User: Here are the target and a 64-residue minibinder. How does the starting design sit?

Target, a DUF7448 domain-containing protein from Enterococcus: MWKDYVSLKELKKDLIFKKIVEWSESELILEDGTKLEVVCSEYDCCAYAGGEFKNVKLDAVITDIKIFDKGKRGYNGDGHTSYAEVVVYHNRNEIAKAKCTANDGNGGYYYSVCALKVKDKLCVVTDA

Starting binder: MTKEETFRKLLKMYKKVEEMLEKIIEYHEENGGSKDKFFMDLFIFLMYMHKDIRREMRKVKQEQ

The two are predicted to dock like this:
């Protein structure tokens, strides 16, 4: 079965106007128990994807989430890694950020997908 | 064409690429694991097509 990918606009509906009350590298937990996770939603072979939250401000209310493309980098005939940042805002202030990557494995012809997950919904952050 | 129609067409193309990949793998196994340049190039090309179609399918789902 194909995974349930949605737009960031759709994913945000479960997150907006809720406080962040706990966090780890891979997830934010909101006041109503909702989890926002960074996951490797797809991969093939030796490719992998993921991300890591840092410096999360607790008890801050989420008003927006944005994804910023940070480019793609390779090395000497190896595959490439795509980079992105997920930034969570209270108004115009950053209250959480995850640095995310996805690589396309040895030879560059495999794939991986870094996604945000809320319940059974996924939103692509970056892929390779 | 609707997003649902686009997704179904992409899925059909994806399955055909998978079938071609399966046949290349069968050929490789039947020929003692030989790495003929033509078939290796074809395999790599189909792997790129496979992941590009996958990416487009994800985009179509996200735009709904």
């Amino acid at each position: 079965m194909w995974k349930d990918y949605v737009s960031l606009k759709e994913l945000k509906k479960d997150l907006i106007f809720k406080k962040i009350v706990e966090w780890s590298e891979s997830e934010l937990i909101l006041e109503d128990g909702t989890k926002l996770e960074v996951v490797c939603s797809e991969y093939d072979c030796c490719a992998y994807a993921g991300g890591e939250f840092k410096n999360v401000k607790l008890d801050a209310v989420i008003t927006d989430i944005k994804i910023f493309d940070k480019g793609k980098r390779g090395y000497n005939g190896d595959g490439h890694t795509s980079y992105a940042e997920v930034v969570v805002y209270h108004n115009r202030n950053e209250i959480a950020k995850a640095k995310c990557t996805a690589n396309d494995g040895n030879g560059g012809y495999y794939y991986s997908v870094c996604a945000l997950k809320v319940k059974d919904k996924l939103c692509v952050v970056t892929d390779a | 064409m609707t997003k649902e129609e686009t997704f179904r067409k992409l899925l059909k193309m994806y399955k055909k690429v998978e079938e071609m990949l399966e046949k290349i793998i069968e050929y490789h196994e039947e020929n003692g694991g030989s790495k003929d340049k033509f078939f290796m190039d074809l395999f790599i090309f189909l792997m790129y097509m496979h992941k590009d179609i996958r990416r487009e399918m994800r985009k179509v789902k996200q735009e709904q």

Model: All structures and outcomes here are computed, not measured. The binder's helix 2 runs from the target's Y109 loop, across charged residues E42, D104 and D127, to Y5 and V124. Helix 1 rests F7, L11 and Y14 against the target's W2.

User: Could the binder changes Y48->M and K51->E boost binding?

Model: No, predicted binding drops sharply, and the model cannot place the variant reliably. K51 forms a salt bridge with the target's D104 and hydrogen bonds to the G108 and Y110 backbone. Glutamate would likely repel D104 and lose those bonds, though replacing Y48, beside the target's Y109, may also contribute.

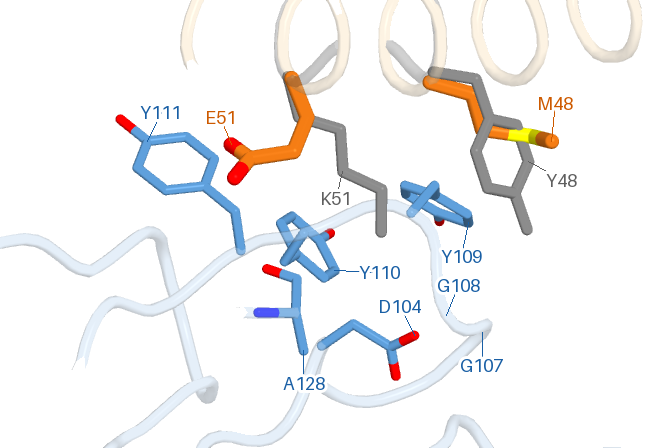
K51->E and Y48->M laid onto the earlier pose near D104 and Y109, with old side chains gray, new ones orange and target residues blue. Throughout, dashed lines are the polar contacts of just the one model drawn; the discussion ignores those that don't recur across predictions.

User: If H50->R and R58->K were the only differences from the running best, would binding stay the same?

Model: No, it is predicted to fall steeply, leaving the pose uncertain. H50 only grazes the target's Y111, whereas R58 bridges its E42 and D127. Lysine keeps the charge but may not span both acids without arginine's broad tip.

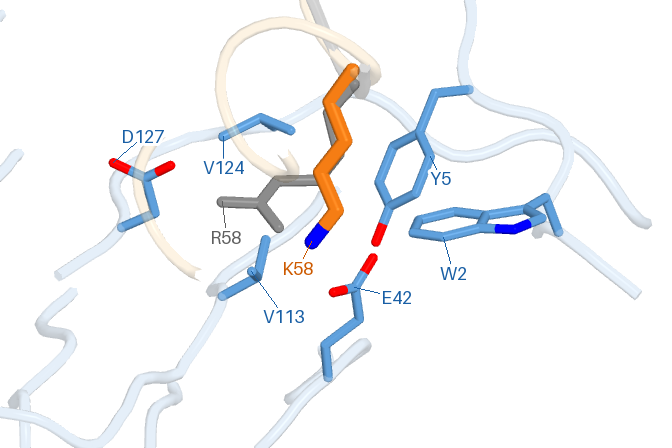
R58->K laid onto the earlier pose near the target's E42 and D127.

User: Any binding benefit from F7->Y and I44->R?

Model: None, they are a predicted liability. Y7 still meets the target's W2 and R44 its Y109, but the binder's Y48 loses G108. Both changes add polarity beside aromatic rings, which may explain the cost.

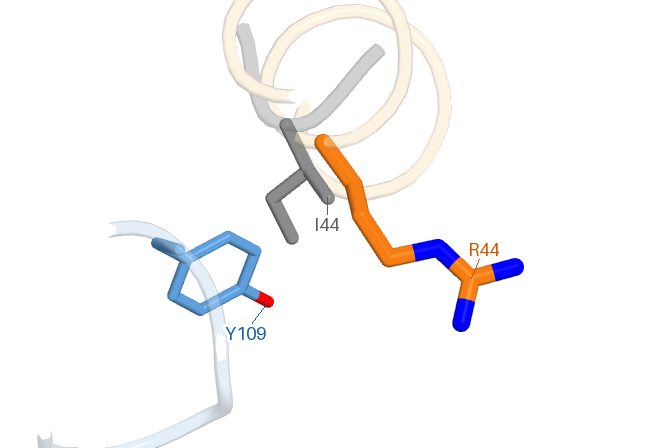
I44->R beside the target's Y109.

User: How does the variant with Y14->F and Q62->N compare in affinity?

Model: It falls far short of the running best in the predictions, with no dependable placement. Q62 lies against the target's Y5, V6 and V124, and the shorter asparagine may not fill that space. F14 also lacks tyrosine's hydroxyl near W2, so the cause is unresolved.

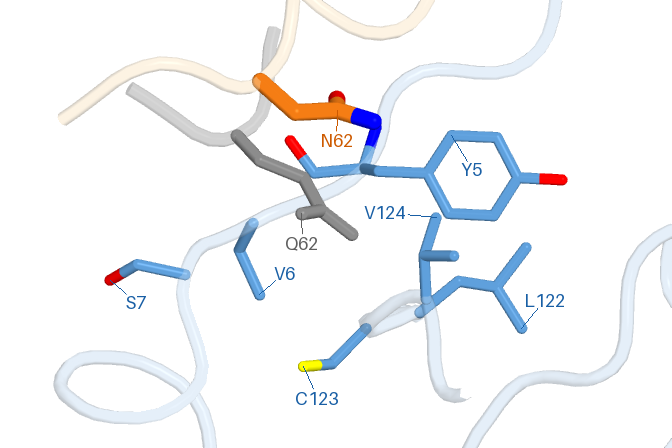
Q62->N near the target's Y5, V6 and V124.

User: Would Y48->M with Q62->M bind better or worse?

Model: Better, as modelled, and this becomes the running best. M48 keeps the target's Y109 but loses G108. M62 gives up hydrogen bonds to S7 and V124, retains its other neighbours and adds C123, so a long nonpolar chain seems to suit this site. With M48 tolerated here, K51->E looks the likelier cause of the earlier loss.

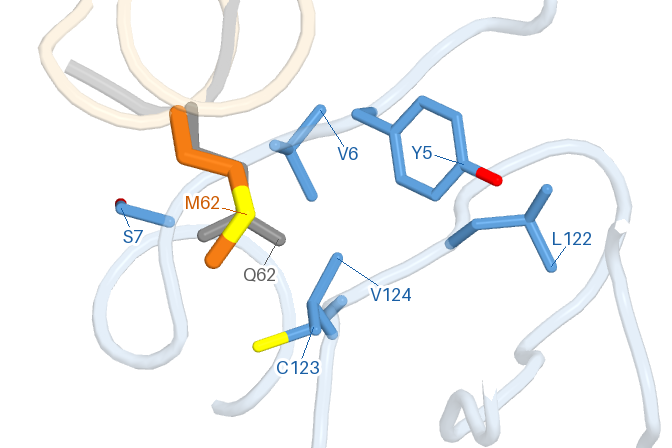
Q62->M among the target's Y5, V6, C123 and V124.

User: Is binding preserved, improved or reduced following R55->I and M57->L?

Model: Greatly reduced in the prediction, with no clear docking position. Isoleucine cannot reproduce R55's salt bridge to the target's D127, and leucine may fit W2 differently from M57. Either could matter.

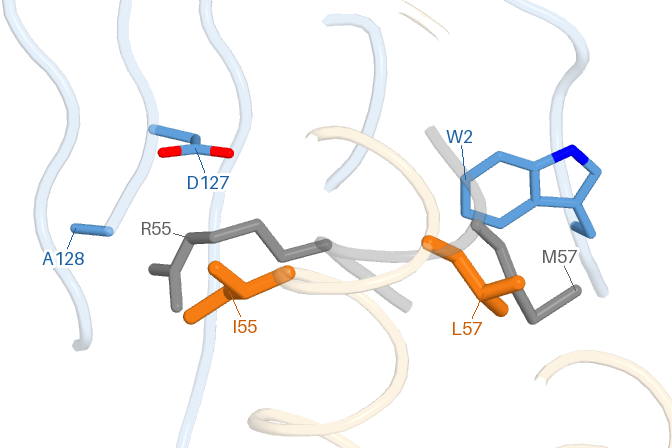
R55->I and M57->L near the target's D127 and W2.

User: Could M47->H and R55->K strengthen binding?

Model: No, it is expected to weaken severely. H47 still touches the target's Y109 and Y110, and K55 still pairs with D127, so those contacts don't explain it. The binder's L11 and Y14 both lose W2, suggesting that helix 1 shifts.

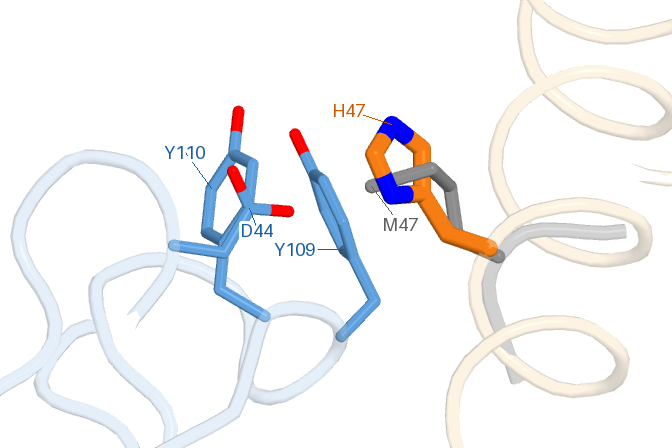
M47->H beside the target's Y109 and Y110.

User: With only R54->K and R58->V, would binding remain the same?

Model: No, computed binding decreases heavily, and no trustworthy pose emerges. R54 lies against the target's W2 and Y111 while pairing with E42. Lysine offers a smaller charged tip there, and valine cannot make R58's salt bridges, so the hold on E42 probably suffers from both sides.

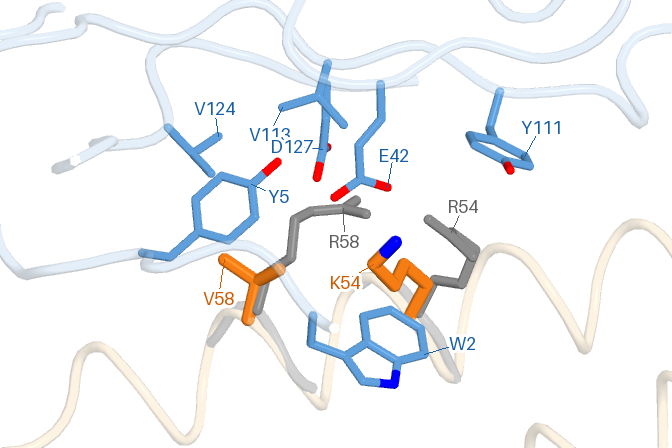
R58->V and R54->K laid onto the earlier pose near the target's E42, Y111 and D127.

User: Any gain from F7->M and Y14->F?

Model: None, the model predicts weaker binding. M7 only brushes the target's W2, F14 makes no lasting contact, and the binder's R54 also loses W2. Less cover for this tryptophan is a plausible cause.

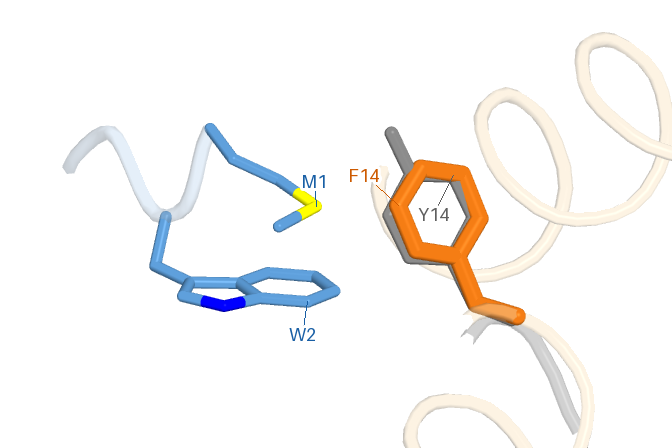
Y14->F near the target's M1 and W2.

User: How does M47->Y with R55->P compare with the running best?

Model: Its predicted affinity is far lower, and its placement is unresolved. Proline removes the salt bridge to the target's D127 and likely distorts helix 2. Tyrosine may also crowd Y109 and Y110, where flexible M47 fits.

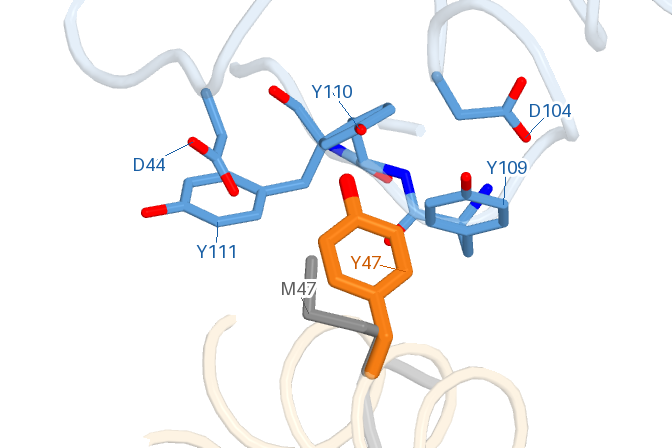
M47->Y laid onto the earlier pose near the target's Y109 and Y110.

User: Would R58->H with K61->P bind better or worse?

Model: Much worse by prediction, without a credible pose. Histidine is shorter than arginine and mostly neutral, a poor partner for the target's E42 and D127. Proline replaces a lysine resting on Y5 and may disturb the helix end.

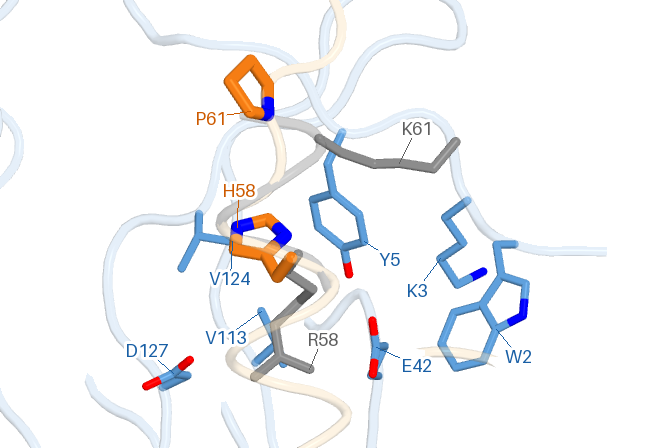
R58->H and K61->P laid onto the earlier pose near the target's Y5, E42 and D127.

User: Do L11->I and R54->I preserve, improve or reduce binding?

Model: They reduce modelled binding drastically, and the complex becomes uncertain. Both original residues touch the target's W2. I11 stays nonpolar with a different shape, while I54 cannot pair with E42, probably the greater loss.

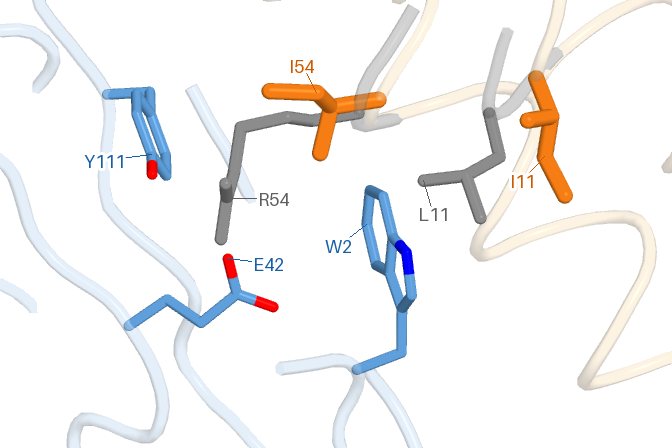
R54->I and L11->I near the target's W2, E42 and Y111.

User: Could F43->L and R58->S boost binding?

Model: No, it likely drops a long way, and the model settles on no firm position. Leucine removes a ring from beside the target's Y109. Serine lacks both the charge R58 offers E42 and D127 and the length it lays along Y5 and V113.

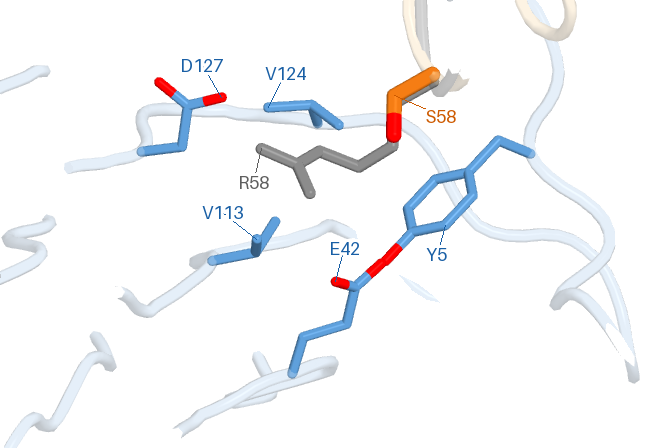
R58->S laid onto the earlier pose near the target's Y5, E42, V113 and D127.

User: If Y14->H and K61->L were the only differences, would binding stay level?

Model: No, it is predicted to increase, making this the running best. L61 keeps the target's Y5 and adds W2, plausibly a good nonpolar fit between aromatics. The binder's R58 gains packing against E42 and V124, and H50 settles against Y111. H14 hardly reaches W2 and L11 loses it, so cover from these two appears negotiable. Neither change is isolated.

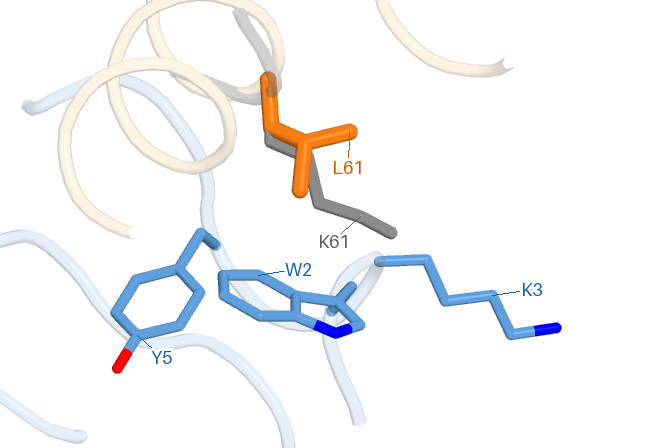
K61->L beside the target's W2, K3 and Y5.

User: Any benefit from F43->W and M57->I?

Model: Yes, a predicted benefit, and both join the running best. The larger W43 reaches the target's Y110 as well as Y109, while I57 keeps W2. The binder's L11 regains W2, and F7 adds K3. Broader aromatic contact may help, though the credit belongs to the pair.

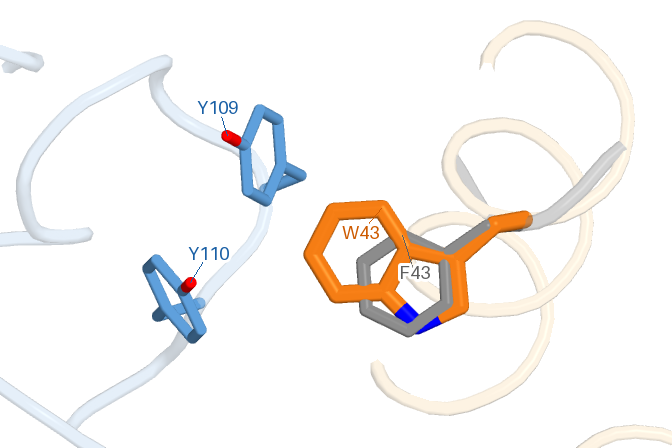
F43->W beside the target's Y109 and Y110.

User: How does the variant with R54->M and R58->N compare?

Model: It falls well below the running best in computed affinity, with no reliable pose. Methionine could still lie against the target's W2 and Y111, but neither new residue is charged, so the salt bridges to E42 and R58's bridge to D127 cannot form.

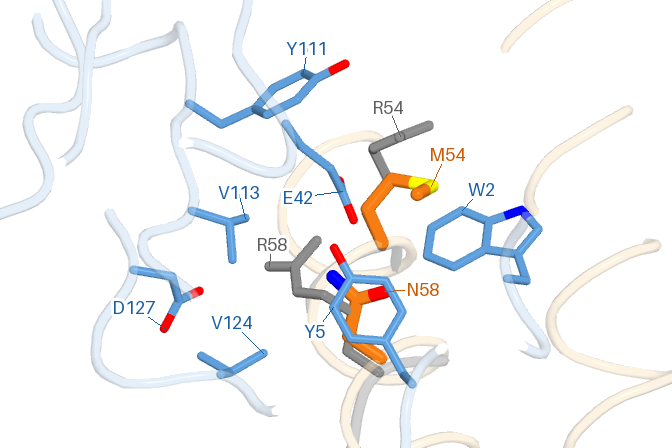
R58->N and R54->M laid onto the earlier pose near the target's E42, Y111 and D127.

User: Would F7->Y with H50->R bind better or worse?

Model: Worse, the model predicts. R50 trades contact with the target's Y111 for a salt bridge to D44. Y7 loses K3 and only skims W2, and the binder's M62 loses C123. The new charge pair apparently cannot offset the lost packing.

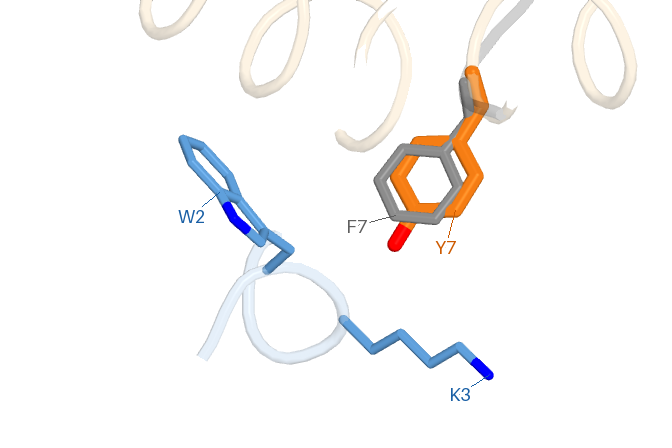
F7->Y near the target's W2 and K3.

User: Which design is best overall?

Model: The one carrying Y14->H, F43->W, Y48->M, M57->I, K61->L and Q62->M. It is predicted to bind far better than the start, with a confidently modelled interface.

Its sequence: MTKEETFRKLLKMHKKVEEMLEKIIEYHEENGGSKDKFFMDLWIFLMMMHKDIRREIRKVLMEQ

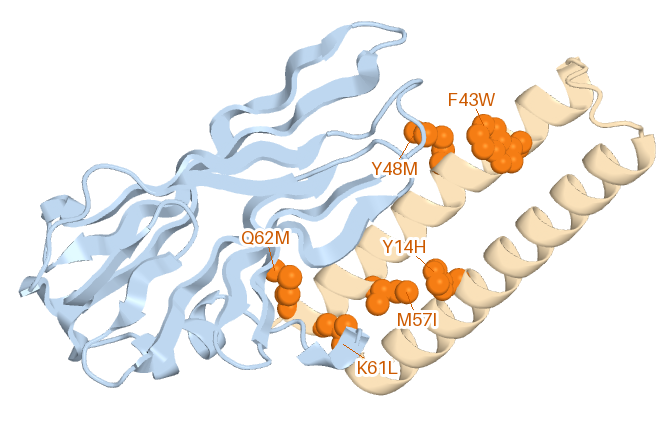
The final complex, with the target pale blue, the binder pale orange and side chains that differ from the start as orange spheres.

User: What does this target want from a binder?

Model: The predictions favor a positively charged centre on helix 2: K51 for the target's D104 and loop backbone, R54 for E42, R55 for D127, and R58 for both E42 and D127. Every variant altering one of these fares far worse, even with lysine for arginine, although each carries a second change.

Around that centre, they favor nonpolar side chains. The binder's W43, I44, M47 and M48 cover the target's Y109 and Y110 region. F7, L11, I57 and L61 surround W2, and the long M62 lies among Y5, V6, C123 and V124.

They argue against removing or reversing the central charges, putting proline in helix 2, and replacing F7, I44 or M47 with more polar residues.